# Recognition of a transposase N-terminal region by a nanobody

The target is the ISAon1 family transposase N-terminal region protein of Tenacibaculum finnmarkense, or possibly one domain of it.

Target sequence: MNTALAKYFLPEGILDYFDIISDKIENDQVHFYLEERNMLPKEYESEIAESKGFLPEITVEDFPLRGKCVLLHIKRRRWTLLSS

Starting nanobody: EVKLVESGGGLVQPGGSLRLSCAASGFTQPIHDDGWYRQTPGKQRDLVADIDSDGGTKYGDSVKGRFTISRDNTKNTVYLQMNSLKPEDTAVYYCAREIIVGFSGIQYWGQGTQVTVSS

Backbone model:
Amino acid sequence: MNTALAKYFLPEGILDYFDIISDKIENDQVHFYLEERNMLPKEYESEIAESKGFLPEITVEDFPLRGKCVLLHIKRRRWTLLSS
Amino acid sequence: EVKLVESGGGLVQPGGSLRLSCAASGFTQPIHDDGWYRQTPGKQRDLVADIDSDGGTKYGDSVKGRFTISRDNTKNTVYLQMNSLKPEDTAVYYCAREIIVGFSGIQYWGQGTQVTVSS
């Protein structure tokens, strides 16, 4: 995937937090598959945390691309804080 | 400092009832999912009951019809009413809360409370 071009098709700033895993056009719809980067949120950078994979995938509709519906399939990360 | 504190566990005879409470403090997020999980030695934590931010509930198959999860937002407390208890319900019960920070899910756990169902 050409990341420089992808920013024109995706919500501004999203690639600061997500990687594009794949994309496809199917049934006249454009699909982007995004995974959150494996980085603890900045608010918790001083915490000790355990990665627990991903939250359930969500699908978000974005602005149409050349008349086609754009669907973002988003996998957000889950963390458990290791409390004292 | 955020924390979850469970209470209400103990020893009870089969057929009895217990009510567990989970007091949440230090959380500022208005949207959260809460749940009760239980664990026996050597096994993973199993979902007992879950209540989402909209008040929707889900229950583990073995507890449906006997257990009820509820939440009092004014007291920031989550409850588990356990009726018709069986020896199989013996476990450590954990309260959990999940919030979204930025894009990520952040999951918090209480220390657990022991429930023992024995004659």

The site includes a target strand running from Arg76 to Leu81, the aromatic pair Tyr17 and Phe18, and a loop bearing Pro41, Glu43 and Tyr44. The starting nanobody engages it through CDR3, its third binding loop. Numbering is sequential along each chain and follows no antibody scheme. All structures and changes in binding here are computed, not measured.

Each variant is made from the incumbent, the best design up to that point.

## 1. Positions 98 and 103

This variant has tryptophan in place of Glu98, which forms a salt bridge with target Arg78, and aspartate in place of Phe103, which rests against target Tyr17 and Phe18. Introduce both and the result is a steep decline in predicted binding. No reliable pose emerges, plausibly because a charge pair and an aromatic contact disappear together.

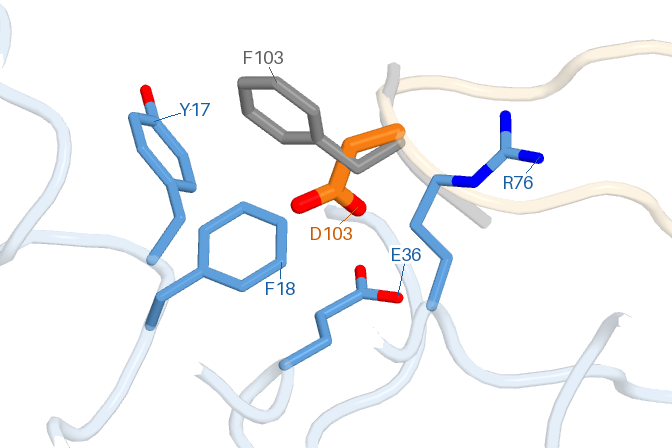
Aspartate (new, orange) in place of Phe103 (old, gray), laid onto the earlier pose beside target Tyr17, Phe18 and Arg76 (blue). Here and below, any dashes link polar atoms that lie close in one sampled model; the text goes by what most predictions agree on, which may be fewer bonds.

## 2. Positions 105 and 107

Glutamate stands in place of Gly105, whose backbone pairs with target Arg77 and Trp79, and tryptophan in place of Gln107, which hydrogen-bonds to target Thr80 and the Trp79 backbone. This version of the incumbent is predicted to be a far weaker binder. Its placement is uncertain, but two larger side chains may disturb the pairing of the backbones.

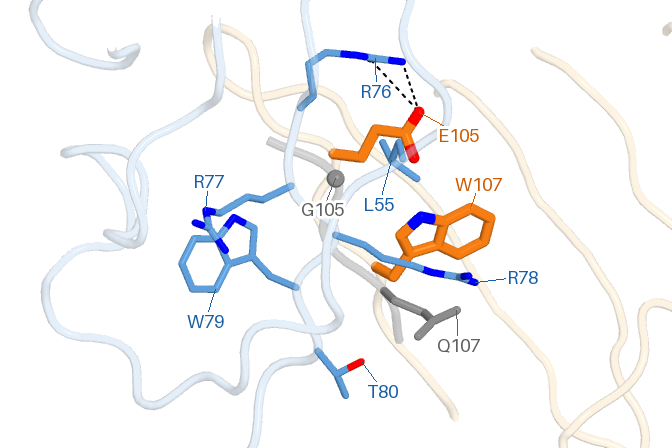
Glutamate in place of Gly105 and tryptophan in place of Gln107, along target Arg76 to Thr80.

## 3. Positions 103 and 105

Aspartate goes in place of both Phe103, at the target's aromatic pair, and Gly105, on the target strand. In models of the complex, the variant binds much less favorably than the incumbent and has no dependable orientation. Despite the target's nearby arginines, carboxylates probably compensate poorly for lost ring packing and the cost of shedding water.

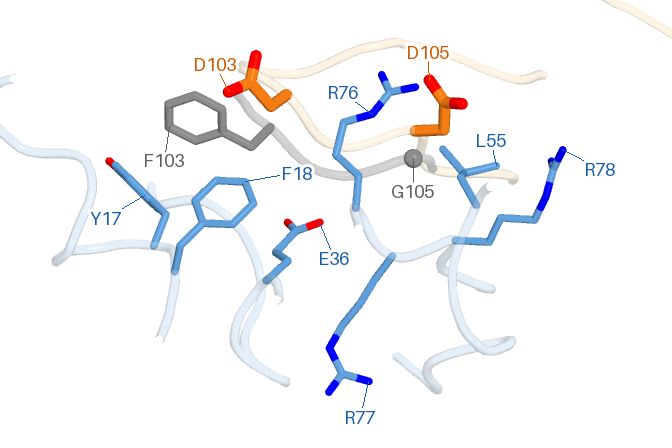
Aspartates in place of Phe103 and Gly105, with target Tyr17, Phe18 and Arg76 to Arg78.

## 4. Positions 104 and 108

Histidine is put in place of Ser104, which hydrogen-bonds to target Glu36 and touches Pro41. Glutamine is put in place of Tyr108, which hydrogen-bonds to target Tyr44 and leans on Leu81. Think of the pair as a major downgrade to predicted binding. The new contacts cannot be assigned, and either mutation could be responsible, since each alters a hydrogen-bonding residue.

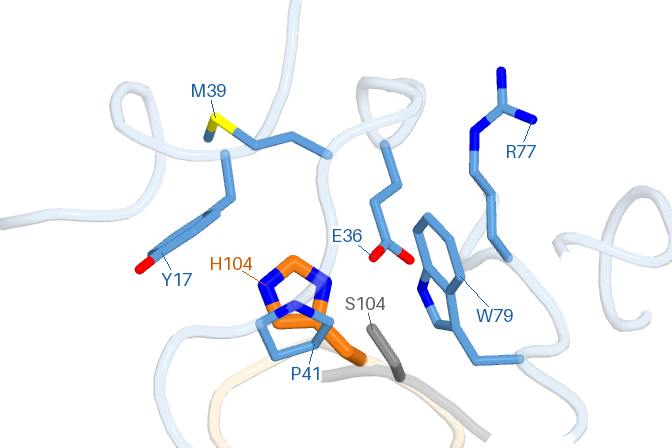
Histidine in place of Ser104, near target Glu36, Pro41 and Trp79.

## 5. Positions 53 and 99

Here alanine is in place of Ser53, a CDR2 residue without lasting target contact, and valine in place of Ile99, which grazes target Tyr44. Against the target, this form is expected to perform about on a par with the incumbent. Neither new residue holds a contact, which fits a neutral change at the periphery. The starting design is kept.

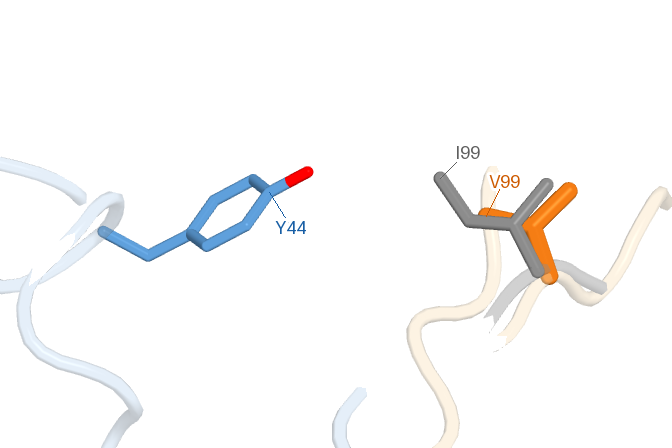
Valine in place of Ile99, with target Tyr44.

## 6. Positions 100 and 104

Leucine in place of Ile100, which brushes target Leu55 and Arg76, accompanies glycine in place of Ser104, the partner of target Glu36. Make these mutations and what follows is a decline in computed binding. The pose is unresolved. Glycine lacks serine's hydroxyl and loosens the backbone, a reasonable explanation, although the leucine may contribute.

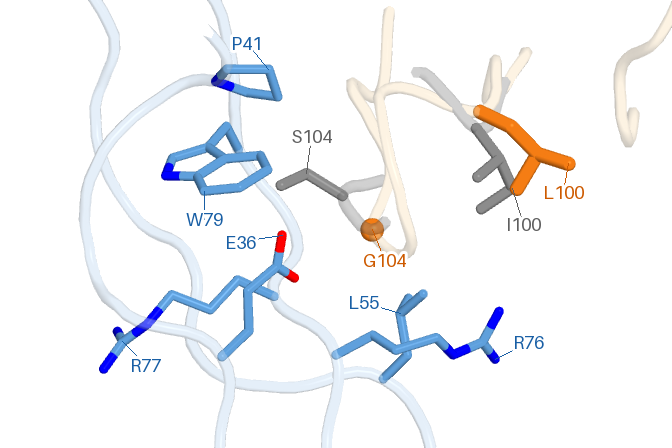
Glycine in place of Ser104 and leucine in place of Ile100, with target Glu36, Pro41, Leu55 and Arg76.

## 7. Positions 103 and 105

The variant carries methionine in place of Phe103, beside the target's aromatic pair, and alanine in place of the strand-pairing Gly105. So altered, the nanobody is modelled as a much weaker binder, with no trustworthy pose. A flexible chain may substitute poorly for a flat ring, and the added methyl group may alter the fit along the strand.

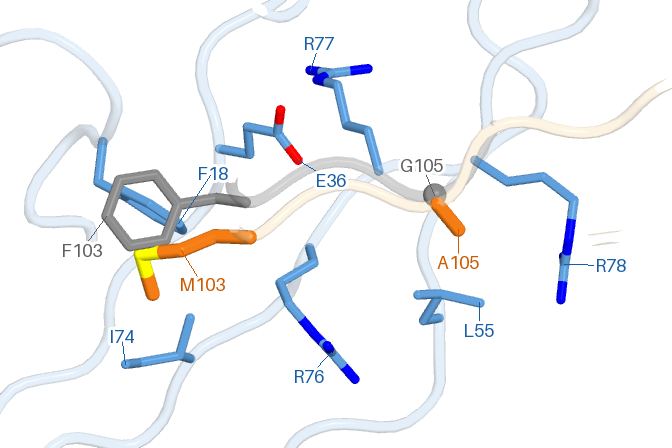
Alanine in place of Gly105 and methionine in place of Phe103, with target Phe18, Leu55 and Arg76 to Arg78.

## 8. Positions 29 and 102

Leucine appears in place of Gln29 in CDR1, and arginine in place of Gly102 in CDR3. Neither original residue has a steady contact with the target. In the computed complex, the variant binds more favorably than the incumbent and succeeds it, carrying both mutations forward.

Arg102 forms a salt bridge with target Glu43, and both lies against and hydrogen-bonds to target Tyr17. The binder's Phe103 also gains contact with target Arg76. Leu29 remains unengaged, so the contacts point toward arginine, whose long, charged side chain suits an acid beside an aromatic ring, but neither mutation is tested alone.

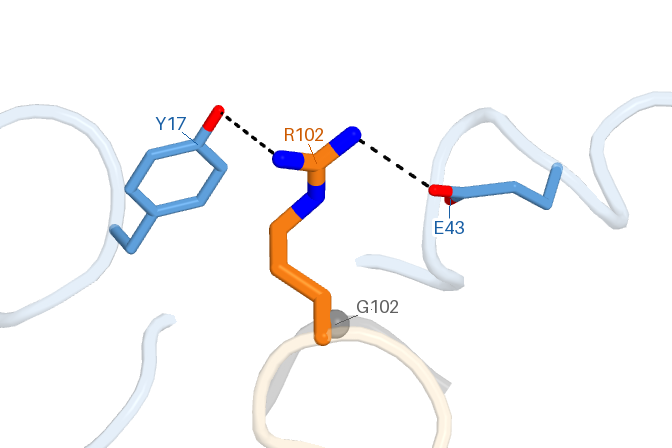
Arginine in place of Gly102, with target Tyr17 and Glu43.

## 9. Positions 104 and 108

Tryptophan sits in place of Ser104, which meets target Glu36 and Pro41, and isoleucine in place of Tyr108, which meets target Tyr44 and Leu81. Regard this as a severe downgrade to modelled binding. No clear pose is found. An indole is unlikely to reproduce the geometry of serine's hydrogen bond, and isoleucine's side chain cannot form one.

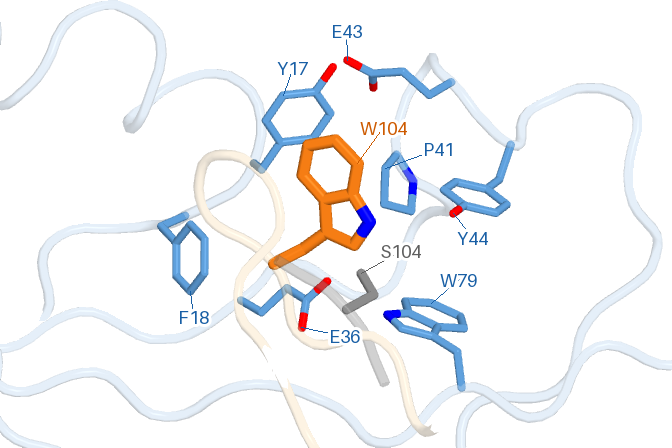
Tryptophan in place of Ser104, among target Tyr17, Glu36, Pro41 and Trp79.

## 10. Positions 99 and 103

Leucine is used in place of both Ile99, at the edge of target Tyr44, and Phe103, which now contacts target Tyr17, Phe18 and Arg76. This form is predicted to perform far worse against the target than the incumbent. Its contacts are undetermined, but the result suggests that hydrophobicity alone may not suffice at position 103.

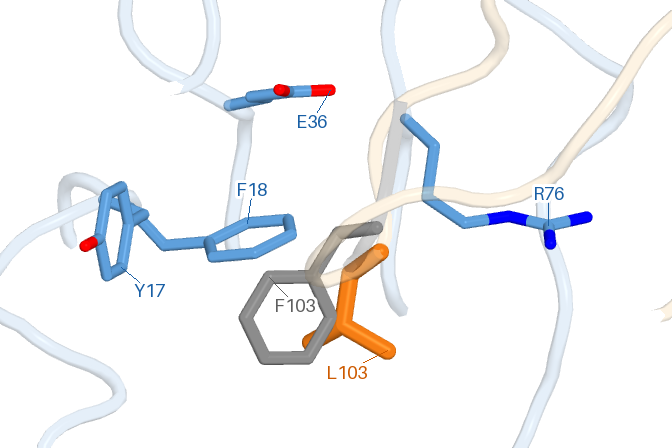
Leucine in place of Phe103, with target Tyr17, Phe18 and Arg76.

## 11. Positions 100 and 103

Aspartate in place of Ile100, which lightly touches target Leu55 and Arg76, comes with valine in place of Phe103, at the target's aromatic pair. Introduce them and predicted binding falls sharply. The complex is poorly defined. Valine probably cannot cover the surface the ring covers, and a charge beside target Leu55 may add a penalty.

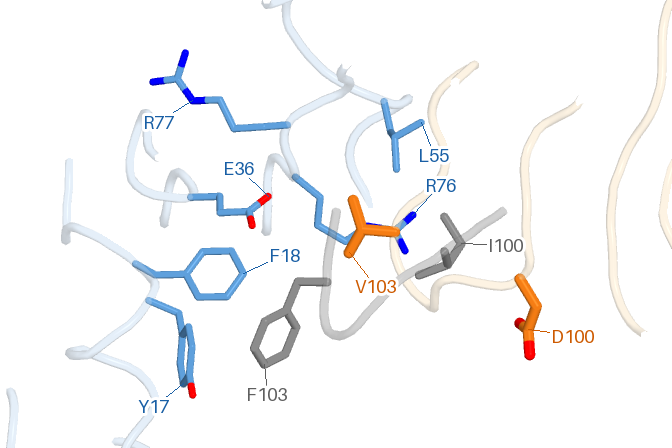
Valine in place of Phe103 and aspartate in place of Ile100, laid onto the earlier pose with target Tyr17, Phe18, Leu55 and Arg76.

## 12. Positions 103 and 108

Tyrosine goes in place of Phe103, against target Tyr17, Phe18 and Arg76, and glutamine in place of Tyr108, against target Tyr44 and Leu81. The resulting variant is predicted to be a stronger binder and becomes the incumbent, with both mutations.

Tyr103 keeps the same partners, presumably because it keeps the ring. Gln108 still touches target Leu81 but gives up the hydrogen bond to target Tyr44. These contacts do not explain the gain. Glutamine's acceptance here does suggest that histidine was the greater liability in variant 4, although the backgrounds differ.

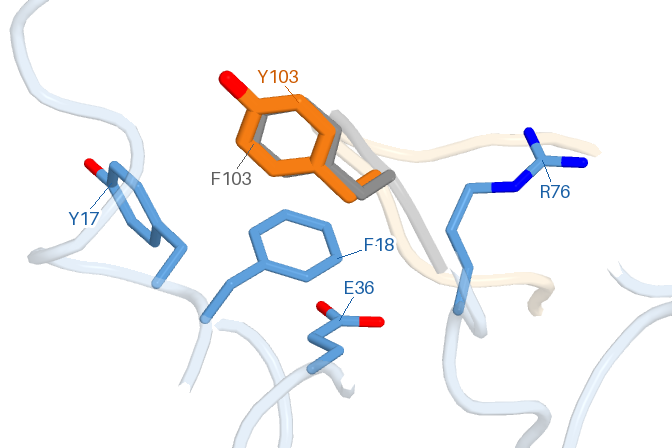
Tyrosine in place of Phe103, with target Tyr17, Phe18, Glu36 and Arg76.

## 13. Positions 32 and 103

Leucine stands in place of His32, a CDR1 residue with no persistent target contact, and phenylalanine in place of Tyr103, which lies on target Tyr17, Phe18 and Arg76. In models of the complex, this variant binds far more favorably than the incumbent, and both mutations are adopted.

Leu32 meets target Leu55, extending the interface to CDR1, while Phe103 preserves the ring contacts. The binder's Gln107 gains a hydrogen bond to target Lys52 and settles against both that lysine and target Thr80. Burial of nonpolar surface between the leucines is a likely contributor, though it cannot be separated from removal of the tyrosine hydroxyl.

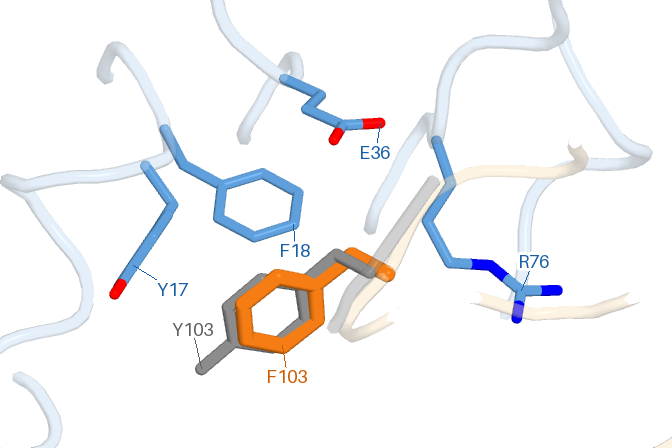
Phenylalanine in place of Tyr103, with target Tyr17, Phe18, Glu36 and Arg76.

## 14. Positions 101 and 105

This variant has leucine in place of Val101, which contacts target Glu43 and Tyr44, and methionine in place of Gly105, paired with target Arg77 and Trp79. Think of it as a downgrade to expected binding.

Leu101 additionally reaches target Pro41, and Met105 retains the backbone hydrogen bonds while lying against target Leu55 and Arg78. However, the binder's Leu32 loses Leu55, its Glu98 loses the salt bridge to Arg78, and its Ser104 loses Pro41. The larger side chains appear to gain contacts by displacing their own neighbors.

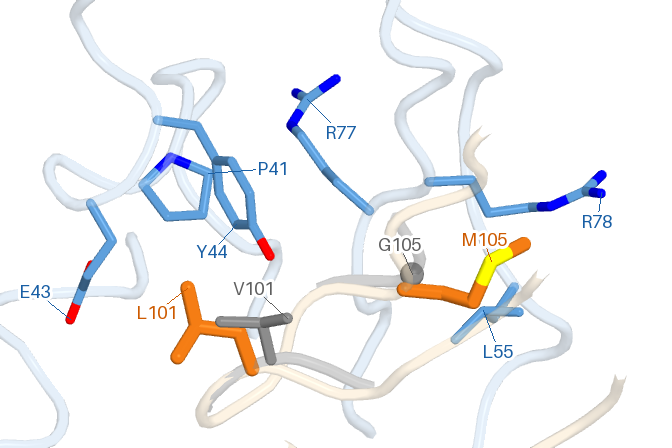
Methionine in place of Gly105 and leucine in place of Val101, with target Pro41, Tyr44, Leu55 and Arg78.

## 15. Positions 103 and 106

Valine in place of Phe103, at the target's aromatic pair, joins lysine in place of Ile106, which nestles among target Pro41, Tyr44, Trp79 and Leu81. Against the target, this form is computed to fare far worse than the incumbent. It has no credible pose, perhaps because it both removes a ring and directs a charge into a hydrophobic cluster.

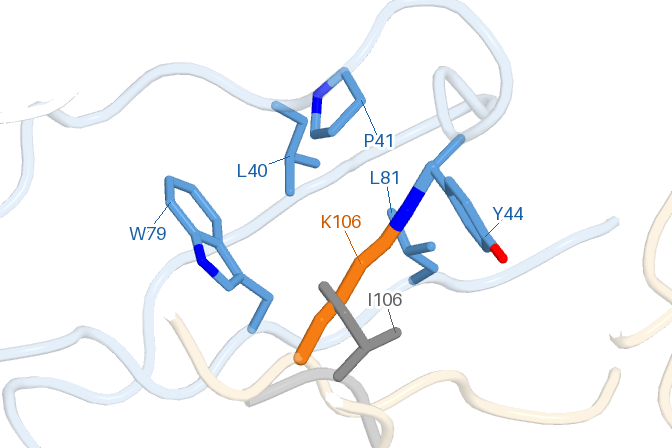
Lysine in place of Ile106, with target Pro41, Tyr44, Trp79 and Leu81.

## 16. Positions 100 and 104

Tyrosine is put in place of both Ile100, which skims target Leu55 and Arg76, and Ser104, which engages target Glu36 and Pro41. Add these two rings and the prediction is a large drop in binding. The geometry is uncertain, but as with other replacements of Ser104, loss of a small, well-placed hydroxyl could be the cause.

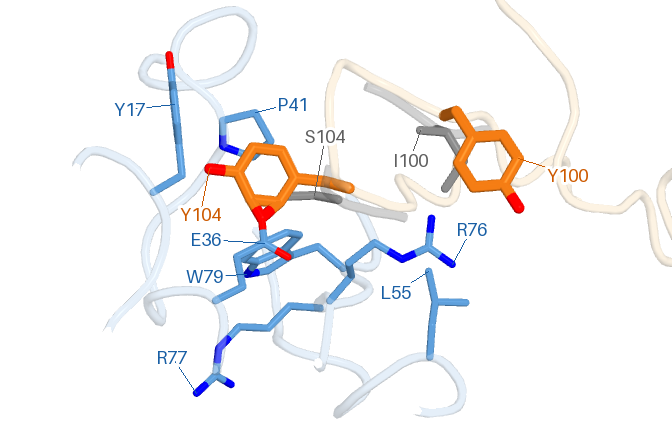
Tyrosines in place of Ser104 and Ile100, with target Glu36, Pro41, Leu55 and Arg76.

## 17. Positions 103 and 106

Asparagine sits in place of Phe103, beside target Tyr17, Phe18 and Arg76, and proline in place of Ile106, in the target's hydrophobic cluster. This derivative of the incumbent is predicted to be a far weaker binder, and it cannot be positioned reliably. Asparagine probably forfeits the aromatic packing, while proline may distort the segment that pairs with the target strand.

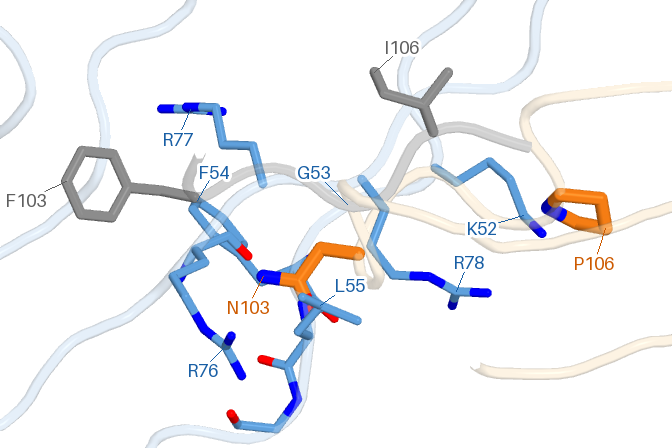
Asparagine in place of Phe103 and proline in place of Ile106, laid onto the earlier pose with target Lys52 to Pro56 and Arg76 to Arg78.

## What the target asks of a binder

The best design is variant 13, predicted to bind far better than the start. It has leucine in place of both Gln29 and His32, arginine in place of Gly102, and glutamine in place of Tyr108, and its interface is modelled with confidence.

Final nanobody: EVKLVESGGGLVQPGGSLRLSCAASGFTLPILDDGWYRQTPGKQRDLVADIDSDGGTKYGDSVKGRFTISRDNTKNTVYLQMNSLKPEDTAVYYCAREIIVRFSGIQQWGQGTQVTVSS

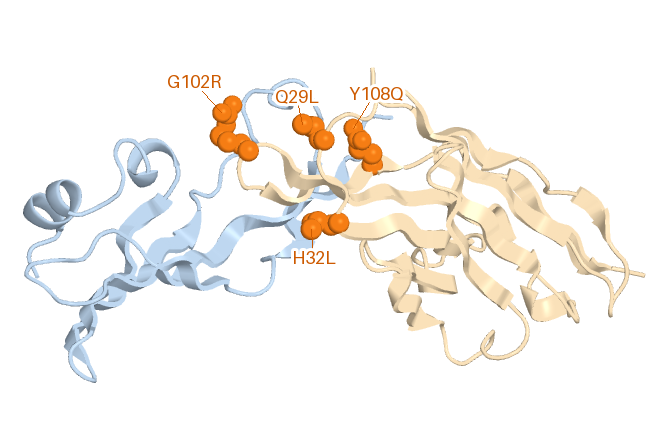
The final complex, with the target pale blue, the binder pale orange and side chains that differ from the start as orange spheres.

Because the mutations come in pairs, preferences at single positions are inferences. The predictions favor a CDR3 that pairs its backbone with the target strand through Gly105 and Gln107, with hydrophobic Ile106 between them facing target Pro41, Tyr44, Trp79 and Leu81. They favor an aromatic ring at binder position 103, against target Tyr17, Phe18 and Arg76, and a small hydroxyl side chain at 104, for target Glu36.

Around this core, the favored design matches binder Glu98 to target Arg78 and binder Arg102 to target Glu43. Its nonpolar Leu32 covers target Leu55, its compact Val101 adjoins target Tyr44, and its framework Trp109 hydrogen-bonds to target Thr80. Binder position 108 need not be aromatic.

The predictions weigh against a nonaromatic residue at binder position 103, either bulk or glycine at 104, any added side chain at 105, and charge or proline at 106. They also caution against enlarging a residue to reach target surface that a neighbor already covers.